The binder covered a surface of an alphaproteobacterial SRPBCC family protein where hydrophobic strand residues lie beside a long helical stretch rich in charged side chains. Its first helix lay against both strands and helices, while its second and third ran mainly along the charged stretch.

Target sequence: MKFASRDDIEAPIECVFAAMSDFQALELVAMRRGVKLRRLDALTEAGAGMSWDIGFQYRGKVRNLVGTVAAHAPPERLVFDARAQGYEVTMAFTLLALSRKRTRMSTEMEVRPRSLPARLLMQSARLGRAALVRRYTDRIKLMALELEDRAGRAAGGAPAAAAQ

Starting minibinder, 70 residues: SLISSLKSIGSDPFNAFLYLITILYFPPSNERVYERYMEYVEENYGDDDDEDRIQIEEIRRMYEEARRAQ

A model of the two together, with the target as the first chain:
Amino acid sequence: MKFASRDDIEAPIECVFAAMSDFQALELVAMRRGVKLRRLDALTEAGAGMSWDIGFQYRGKVRNLVGTVAAHAPPERLVFDARAQGYEVTMAFTLLALSRKRTRMSTEMEVRPRSLPARLLMQSARLGRAALVRRYTDRIKLMALELEDRAGRAAGGAPAAAAQ
Amino acid sequence: SLISSLKSIGSDPFNAFLYLITILYFPPSNERVYERYMEYVEENYGDDDDEDRIQIEEIRRMYEEARRAQ
């Protein structure tokens, strides 16, 4: 099952990508939200192959998955793969510079069943697809607004007030 | 109903992953972002879906926590 969205962000592409891929910041947020994270790779720099064992509570149950950066091509592309029991998810971000100060973010999320029971259950999700599409679009809009705010601050503010 | 229950079970992996993205990328960090998002959601919100209500309330709670920490 696939979902896609497109949002235009009033910020430079490099700033948008940096905000979206600040993995240290994301790890800090996870810790504050009670998300359990454990690095599975030994990479010393950000890039494809970065991997986490992830545990979080959702609707009274602990959910576990392995998340991996499948592609990291600054400033244009970031892809995550997530593998959970019975399901695999791909989340892809593609950035296009519309101008020096405007970026188009295109997203795609695919949820793939990896067992026969999961395939059968996913057919029932099609009955509510319209609600899932709206929920996806809404959430990516929130992401775009936050990236715009963070990336706009980085672009408009002087780096450490030393910039001119 | 059985159809609603099967729908919920079948969409669970999607909703769980989307929830994870939400809590990792956002609390909304300021009032302007939060208000723009809530206006957008209210224009497009379906009022008969319990999952939408749960997730929107979570976002509101995250914003209020972030605001108090500032």
């Amino acid at each position: 099952m696939k979902f896609a969205s497109r949002d235009d962000i009033e910020a430079p592409i490099e700033c948008v990508f940096a905000a979206m891929s600040d993995f240290q910041a994301l790890e800090l947020v996870a810790m504050r939200r009670g998300v359990k994270l454990r690095r599975l790779d030994a990479l010393t720099e950000a890039g494809a192959g970065m991997s986490w064992d992830i545990g979080f509570q959702y609707r009274g149950k602990v959910r576990n998955l392995v998340g991996t950066v499948a592609a990291h091509a600054p400033p244009e592309r970031l892809v995550f793969d997530a593998r959970a029991q019975g399901y695999e998810v791909t989340m892809a971000f593609t950035l296009l510079a519309l101008s020096r100060k405007r970026t188009r973010m295109s997203t795609e999320m695919e949820v793939r069943p990896r067992s026969l029971p999961a395939r059968l259950l996913m057919q029932s999700a099609r009955l509510g697809r319209a609600a899932l599409v709206r929920r996806y679009t809404d959430r990516i809009k929130l992401m775009a607004l936050e990236l715009e705010d963070r990336a706009g601050r980085a672009a408009g503010g002087a780096p450490a007030a030393a910039a001119q | 109903s059985l159809i609603s229950s099967l729908k919920s079970i079948g969409s669970d992996p999607f909703n769980a992953f989307l929830y994870l993205i939400t809590i990792l990328y956002f609390p909304p960090s300021n009032e302007r972002v939060y208000e723009r998002y809530m206006e957008y959601v209210e224009e497009n919100y379906g009022d008969d879906d319990d999952e939408d209500r749960i997730q929107i309330e979570e976002i509101r709670r995250m914003y209020e926590e972030a605001r108090r920490a500032q």

All structures and binding changes were computed, and none was measured. Each variant was built on the current lead, initially the starting design, and its edits were carried forward only if it became the new lead.

## Variant 1: I9L, D52E

Binder Ile9 contacted target Leu121, and Asp52 formed salt bridges with target Arg134 and Arg135. Introduced together, I9L and D52E produced no net change in predicted binding. Leu9 only grazed Leu121. The longer Glu52 paired with target Arg135 and Arg139 but also approached Asp138, whose like charge may have offset any benefit.

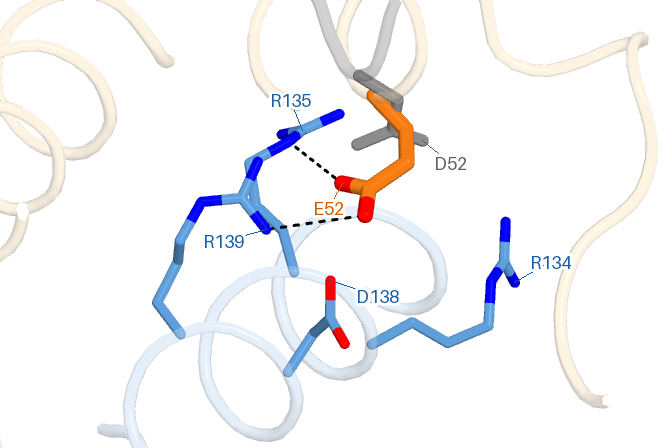
D52E near target Arg134, Arg135, Asp138 and Arg139, with the old side chain gray, the new one orange and target residues blue. Dashes in these pictures mark polar contacts in a single prediction; the description keeps to bonds found in a majority of the models.

## Variant 2: K7Q, P13Y, M62Q

Binder Lys7, Pro13 and Met62 rested against target Leu127, Tyr87 and Arg33, respectively. Predicted binding after K7Q, P13Y and M62Q was reduced. Both glutamines kept the old contacts, and Tyr13 added target Ala84 and Val89. However, binder Phe14 lost target Tyr136 and Phe17 lost Met91, so the bulkier tyrosine may have unsettled its neighbours.

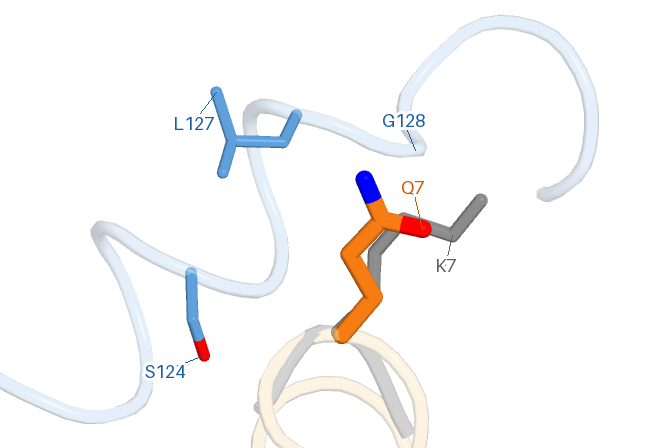
K7Q beside target Ser124, Leu127 and Gly128.

## Variant 3: F17R, L18F, R36M

Binder Phe17 sat among target Ala82, Val89, Met91 and Met109, and Leu18 touched target Arg135, Tyr136 and Arg139. Binder Arg36 contacted target Leu145 and paired with Glu148. Our calculations indicated that F17R, L18F and R36M strongly disfavored complex formation, and no reliable binding mode emerged. Placing a charge in the hydrophobic site at position 17 was a plausible cause, though it was not tested alone.

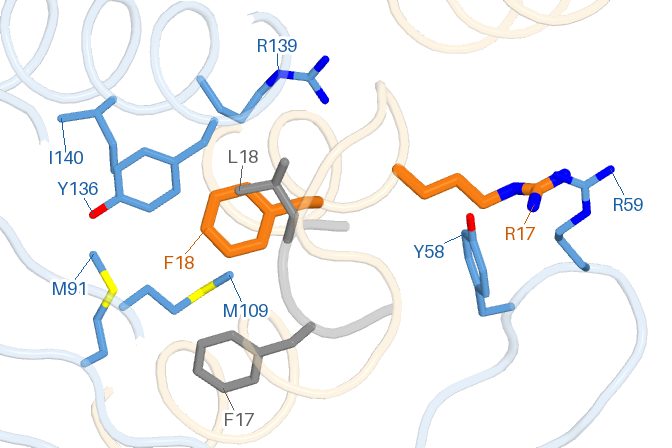
F17R and L18F laid onto the earlier design's pose, near target Met91, Met109, Tyr136 and Arg139.

## Variant 4: F14V, N15D, Y19H

Binder Phe14 contacted target Phe3, Met109, Leu132 and Tyr136. Asn15 touched target Tyr58 and hydrogen-bonded to Arg135, while Tyr19 lay against target Phe56 and Tyr58. With F14V, N15D and Y19H, the binder's predicted grip tightened, and this variant became the current lead.

Val14 fitted against target Phe3, Val111 and Leu132, and His19 retained the aromatic contacts. Asp15 turned the hydrogen bond to Arg135 into a salt bridge. Better charge pairing or relief of crowding could explain the gain, but the edits' contributions could not be separated.

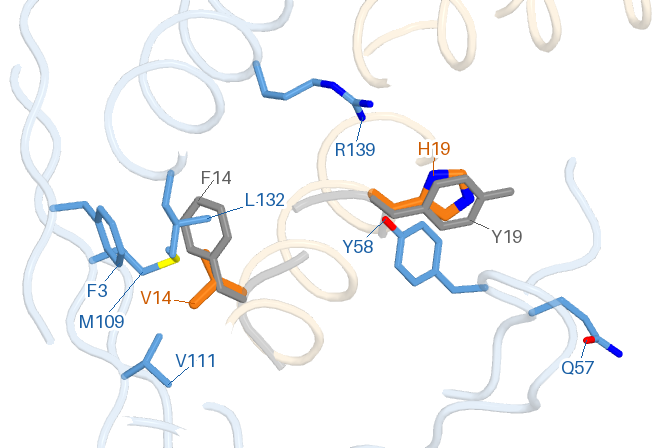
F14V and Y19H with target Phe3, Tyr58, Val111 and Leu132.

## Variant 5: V14S, R36E

Binder Val14 occupied the hydrophobic site at target Phe3, Val111 and Leu132, and Arg36 paired with target Glu148. V14S with R36E sent computed binding far below that of the current lead. Ser14 hardly reached the surrounding side chains, and Glu36 had no stable partner. A small polar residue probably underfilled the first site, while charge reversal removed the salt bridge at the second.

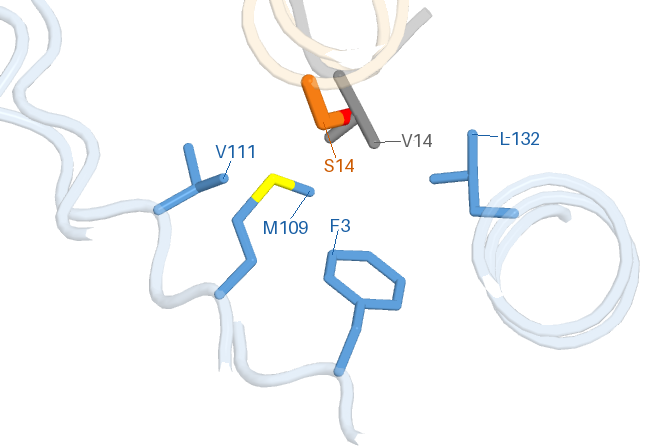
V14S among target Phe3, Met109, Val111 and Leu132.

## Variant 6: Y37R

Binder Tyr37, in the second helix, lay against target Asp138 and Leu142. On its own, Y37R produced a large loss in predicted binding. Arg37 kept Leu142 but formed no salt bridge with Asp138, and contacts shifted elsewhere, with binder Asn30 losing its hydrogen bond to target Asp149. The flat ring probably seated this helix better than a flexible, charged chain could.

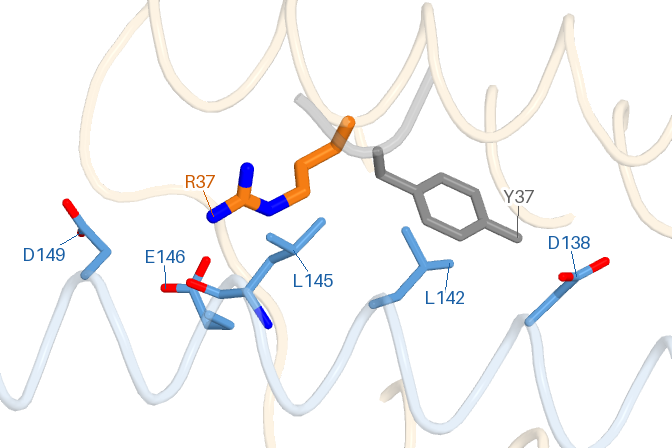
Y37R near target Asp138, Leu142 and Leu145.

## Variant 7: L18I, Y45H

Binder Leu18 touched target Tyr136 and Arg139, whereas loop residue Tyr45 had no lasting target contact. Modelled binding after L18I and Y45H was improved, making this variant the current lead.

Ile18 added target Met109 and Arg135. His45 settled against target Arg134 and Asp138, hydrogen-bonding to the latter, and binder Asp15 gained a salt bridge with target Arg59. Either a closer hydrophobic fit or the newly engaged loop could have been responsible.

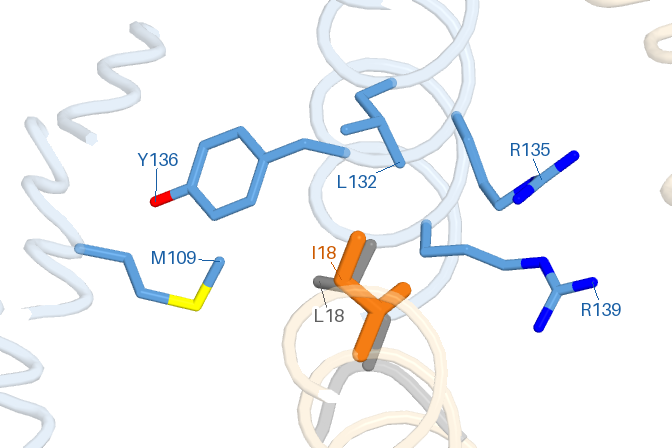
L18I with target Met109, Arg135, Tyr136 and Arg139.

## Variant 8: D49N, D52F

Binder Asp49 and Asp52 both formed salt bridges with target Arg134. The calculations indicated that D49N with D52F disfavored complex formation. Neither new residue held a steady contact, and binder Gln55 lost a hydrogen bond to target Arg139. Removing negative charge opposite this arginine-rich patch was the likely cost.

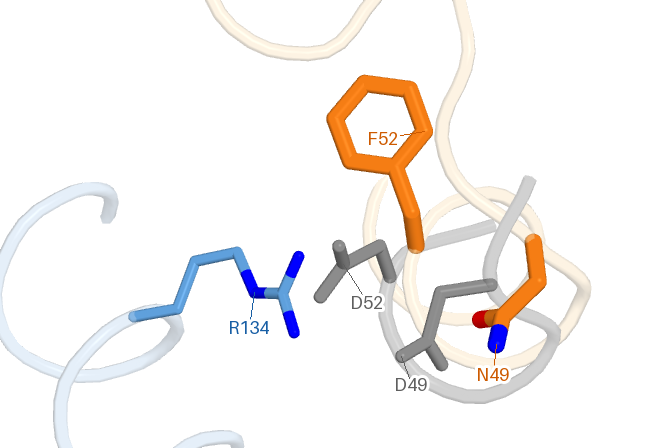
D49N and D52F near target Arg134.

## Variant 9: F26W

Binder Phe26, just past the first helix, touched target Leu142 and made a backbone hydrogen bond to Arg33. F26W loosened the binder's predicted grip. Trp26 preserved both interactions, but neighbouring Tyr25 lost its hold on target Met20, and Asp15 lost target Arg59. The larger ring may have displaced the helix end without gaining a partner of its own.

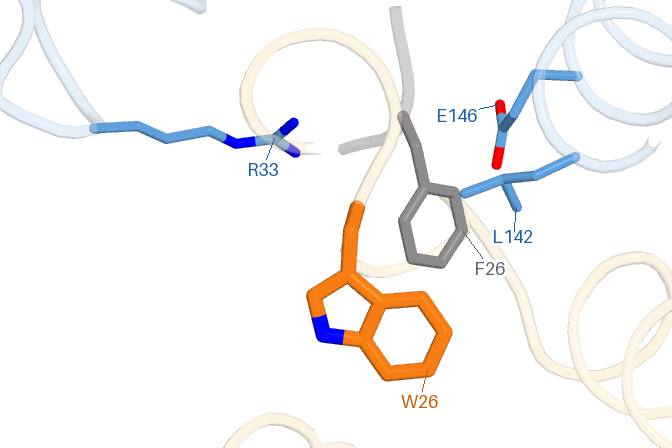
F26W with target Arg33, Leu142 and Glu146.

## Variant 10: Y25H, Y40E

Binder Tyr25 contacted target Met20, Leu26 and Met143 and hydrogen-bonded to the Met20 backbone. Binder Tyr40 lay against target Asp138 and Lys141. Y25H with Y40E put predicted binding far below the current lead's. His25 retained only Met143, and Glu40 traded ring contacts for a salt bridge with Lys141. Histidine was probably too short to replace Tyr25, although either edit could have contributed.

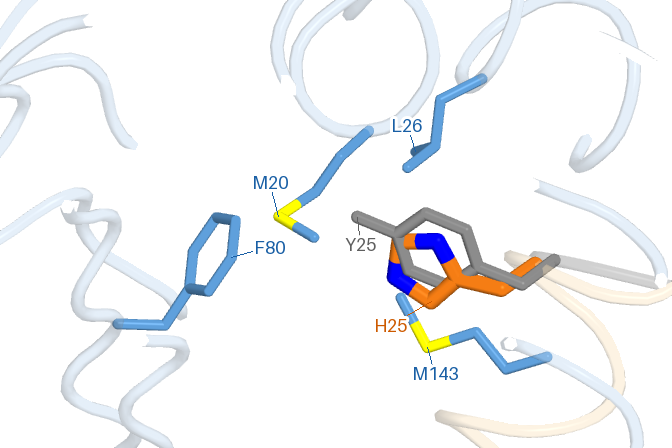
Y25H near target Met20, Leu26, Phe80 and Met143.

## Variant 11: I21M

Binder Ile21 contacted Met91 on a target strand. Introduced into the current lead, I21M produced essentially no change in computed binding. Met21 touched target Phe93 instead, apparently exchanging one hydrophobic contact for another of similar worth.

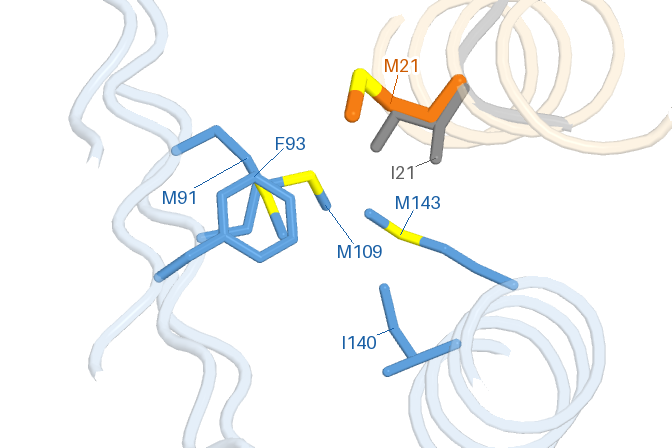
I21M near target Met91 and Phe93.

## Variant 12: F17I, D49E, M62I

Binder Phe17 contacted target Leu65 and Val89, Asp49 paired with target Arg134, and Met62 skimmed target Arg33. Predicted binding after F17I, D49E and M62I was reduced. Ile17 kept Val89 and exchanged Leu65 for Met109, which binder Ile18 lost. Glu49 lost the salt bridge despite its unchanged charge, and Ile62 remained marginal. Poorer filling at position 17 or mismatched length at 49 may have been responsible.

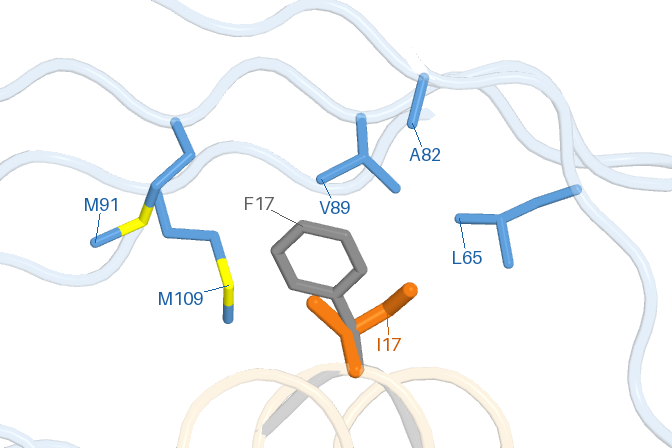
F17I among target Leu65, Val89, Met91 and Met109.

## Variant 13: F26N

Binder Phe26 contacted target Leu142 and, through its backbone, Arg33. Our calculations indicated that F26N was about neutral toward complex formation. Asn26 lost the Arg33 bond but still touched Leu142 and hydrogen-bonded to its backbone. Together with F26W, this suggested that the position needed no ring and had little use for extra bulk.

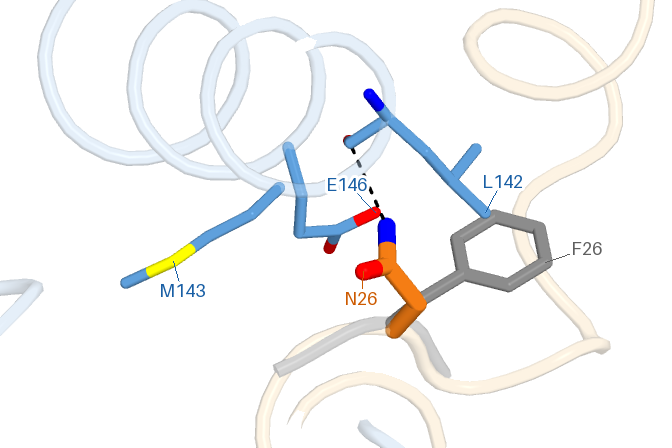
F26N with target Leu142, Met143 and Glu146.

## Variant 14: I21K, Y25F, I59A

Binder Ile21 touched target Met91, Tyr25 engaged target Met20, Leu26 and Met143, and Ile59 lay against target Arg139 and Leu142. I21K, Y25F and I59A greatly loosened the modelled grip. Lys21 brought a charge against Met91. Phe25, lacking the hydroxyl, lost the bond to Met20 and kept only Leu26, while Ala59 fell out of contact. Any of these could have been costly.

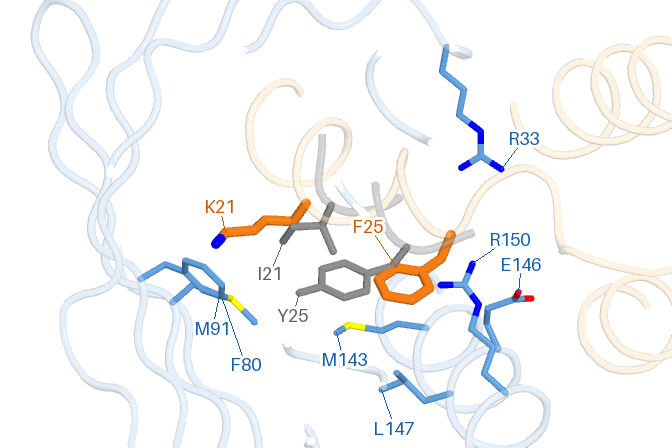
Y25F and I21K near target Phe80, Met91, Met143 and Leu147.

## Variant 15: I21A, Y40H, H45E

Binder Ile21 contacted target Met91, Tyr40 contacted target Asp138 and Lys141, and His45 touched target Arg134 and hydrogen-bonded to Asp138. With I21A, Y40H and H45E, predicted binding was sharply down against the current lead. His40 kept Lys141 and hydrogen-bonded to Asp138, but Ala21 lost contact and Glu45 only brushed Arg134. An unfilled hydrophobic site and an acid near Asp138 were both plausible causes.

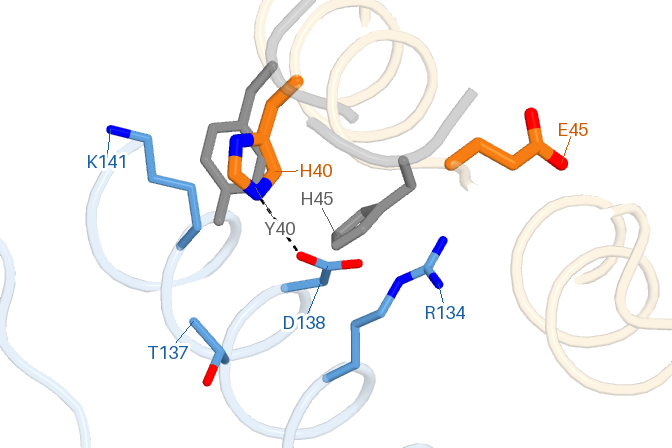
Y40H and H45E near target Arg134, Asp138 and Lys141.

## Variant 16: A16V, R36T, Y37K

Binder Ala16 sat against target Tyr58, Arg36 engaged target Leu145 and Glu148, and Tyr37 contacted target Asp138 and Leu142. A16V, R36T and Y37K produced a large loss in predicted binding, and the binder could not be placed reliably. The earlier Y37R result made loss of the tyrosine a likely contributor, though crowding at position 16 or losing Arg36 may also have mattered.

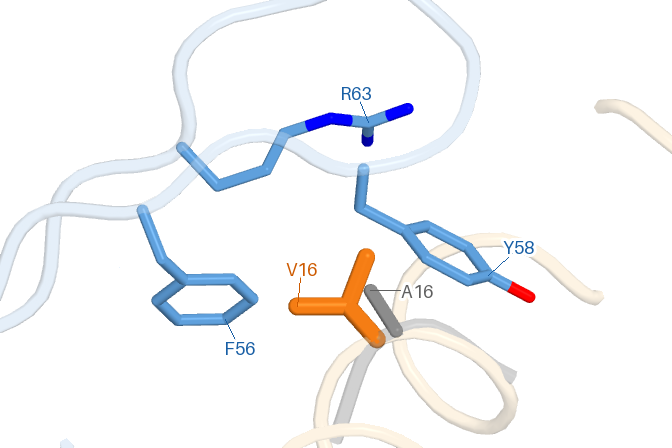
A16V near target Phe56, Tyr58 and Arg63.

## Variant 17: K7Y

Binder Lys7, early in the first helix, touched target Leu127. Computed binding after K7Y was essentially unchanged. Tyr7 moved to target Ala125 and Gly128 and hydrogen-bonded to the Gly128 backbone. These contacts apparently did no more than replace the old one.

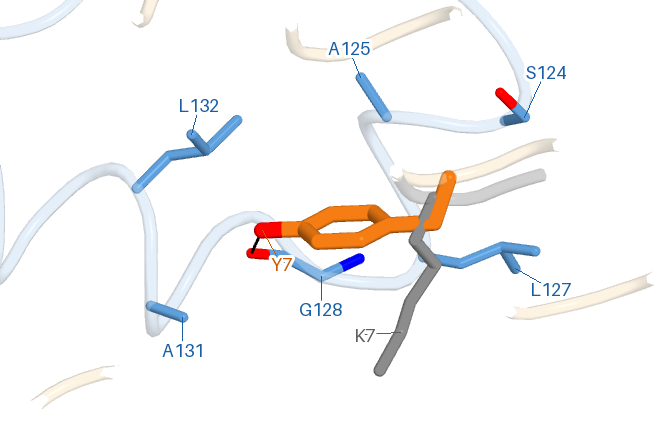
K7Y beside target Ala125, Leu127 and Gly128.

## Variant 18: P27D

Binder Pro27, in the loop after the first helix, touched target Glu146. Our calculations indicated that P27D favored complex formation, and this variant became the current lead. Asp27 made a backbone hydrogen bond to Glu146, while binder Phe26 gained contact with Glu146 and Ile23 with target Phe56. Proline lacks an amide hydrogen, so the gain may have come from freeing the backbone rather than adding a charge.

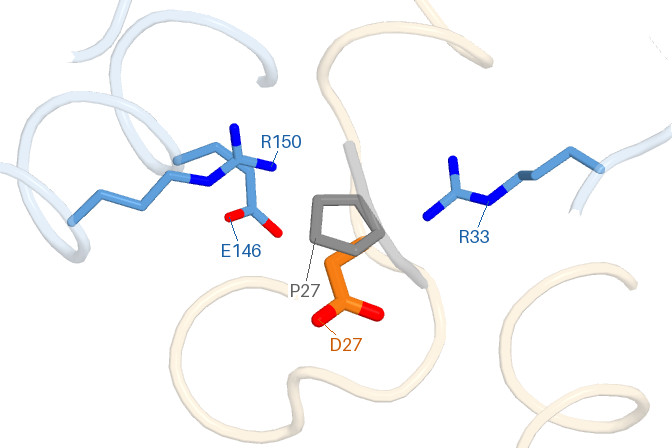
P27D with target Arg33, Glu146 and Arg150.

## Variant 19: I23Y, Y25I

Binder Ile23 contacted target Val35 and Phe56, and Tyr25 engaged target Met20, Leu26 and Met143. I23Y with Y25I loosened the predicted grip. Tyr23 left its hydrophobic partners to lie against target Arg33. Ile25 kept Met143 and touched Glu146 but lost Met20 and Leu26. Both backbone hydrogen bonds, to target Arg33 and Arg150, survived, pointing to side-chain fit as the likely cause.

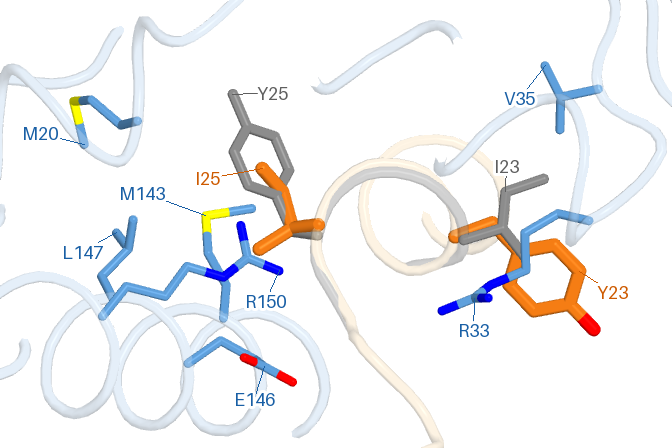
Y25I and I23Y near target Met20, Arg33, Val35 and Met143.

## The final design and the target's preferences

The best design was variant 18, carrying F14V, N15D, L18I, Y19H, P27D and Y45H. Its predicted binding was far better than the starting design's, and its interface was modelled with confidence.

Final sequence: SLISSLKSIGSDPVDAFIHLITILYFDPSNERVYERYMEYVEENHGDDDDEDRIQIEEIRRMYEEARRAQ

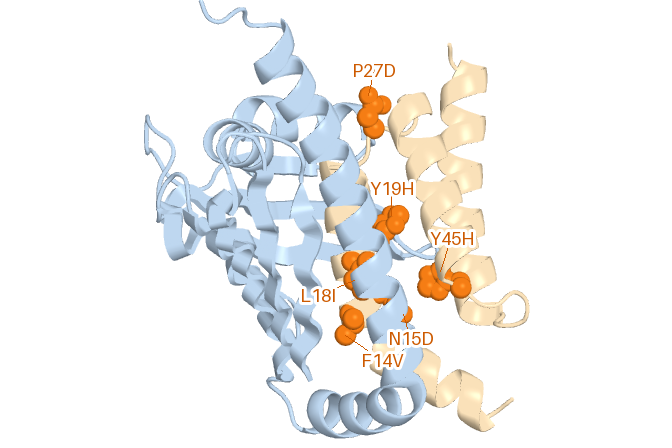
The final complex, with the target pale blue, the binder pale orange and side chains that differ from the start shown as orange spheres.

The predictions favored a hydrophobic first helix, with binder Val14, Phe17, Ile18, Ile21 and Ile23 against the target's nonpolar strands and adjoining residues. Methionine also served at position 21. Variants placing charged or very small residues on this face fared much worse, although always with other edits present.

The clearest side-chain preference was for binder Tyr37 over arginine against target Asp138 and Leu142. Binder Tyr25 also appeared important, since no replacement reproduced its hydrogen bond to target Met20, but it was never edited alone.

Around this core, the predictions favored matched polar partners: binder Asp15 with target Arg59 and Arg135, Asp49 and Asp52 with target Arg134, Arg36 with target Glu148, and His45 with target Asp138. These too rested on combined edits. In the first loop, they favored aspartate over proline at position 27 and disfavored tryptophan at 26, while asparagine at 26 and tyrosine at 7 were tolerated without gain.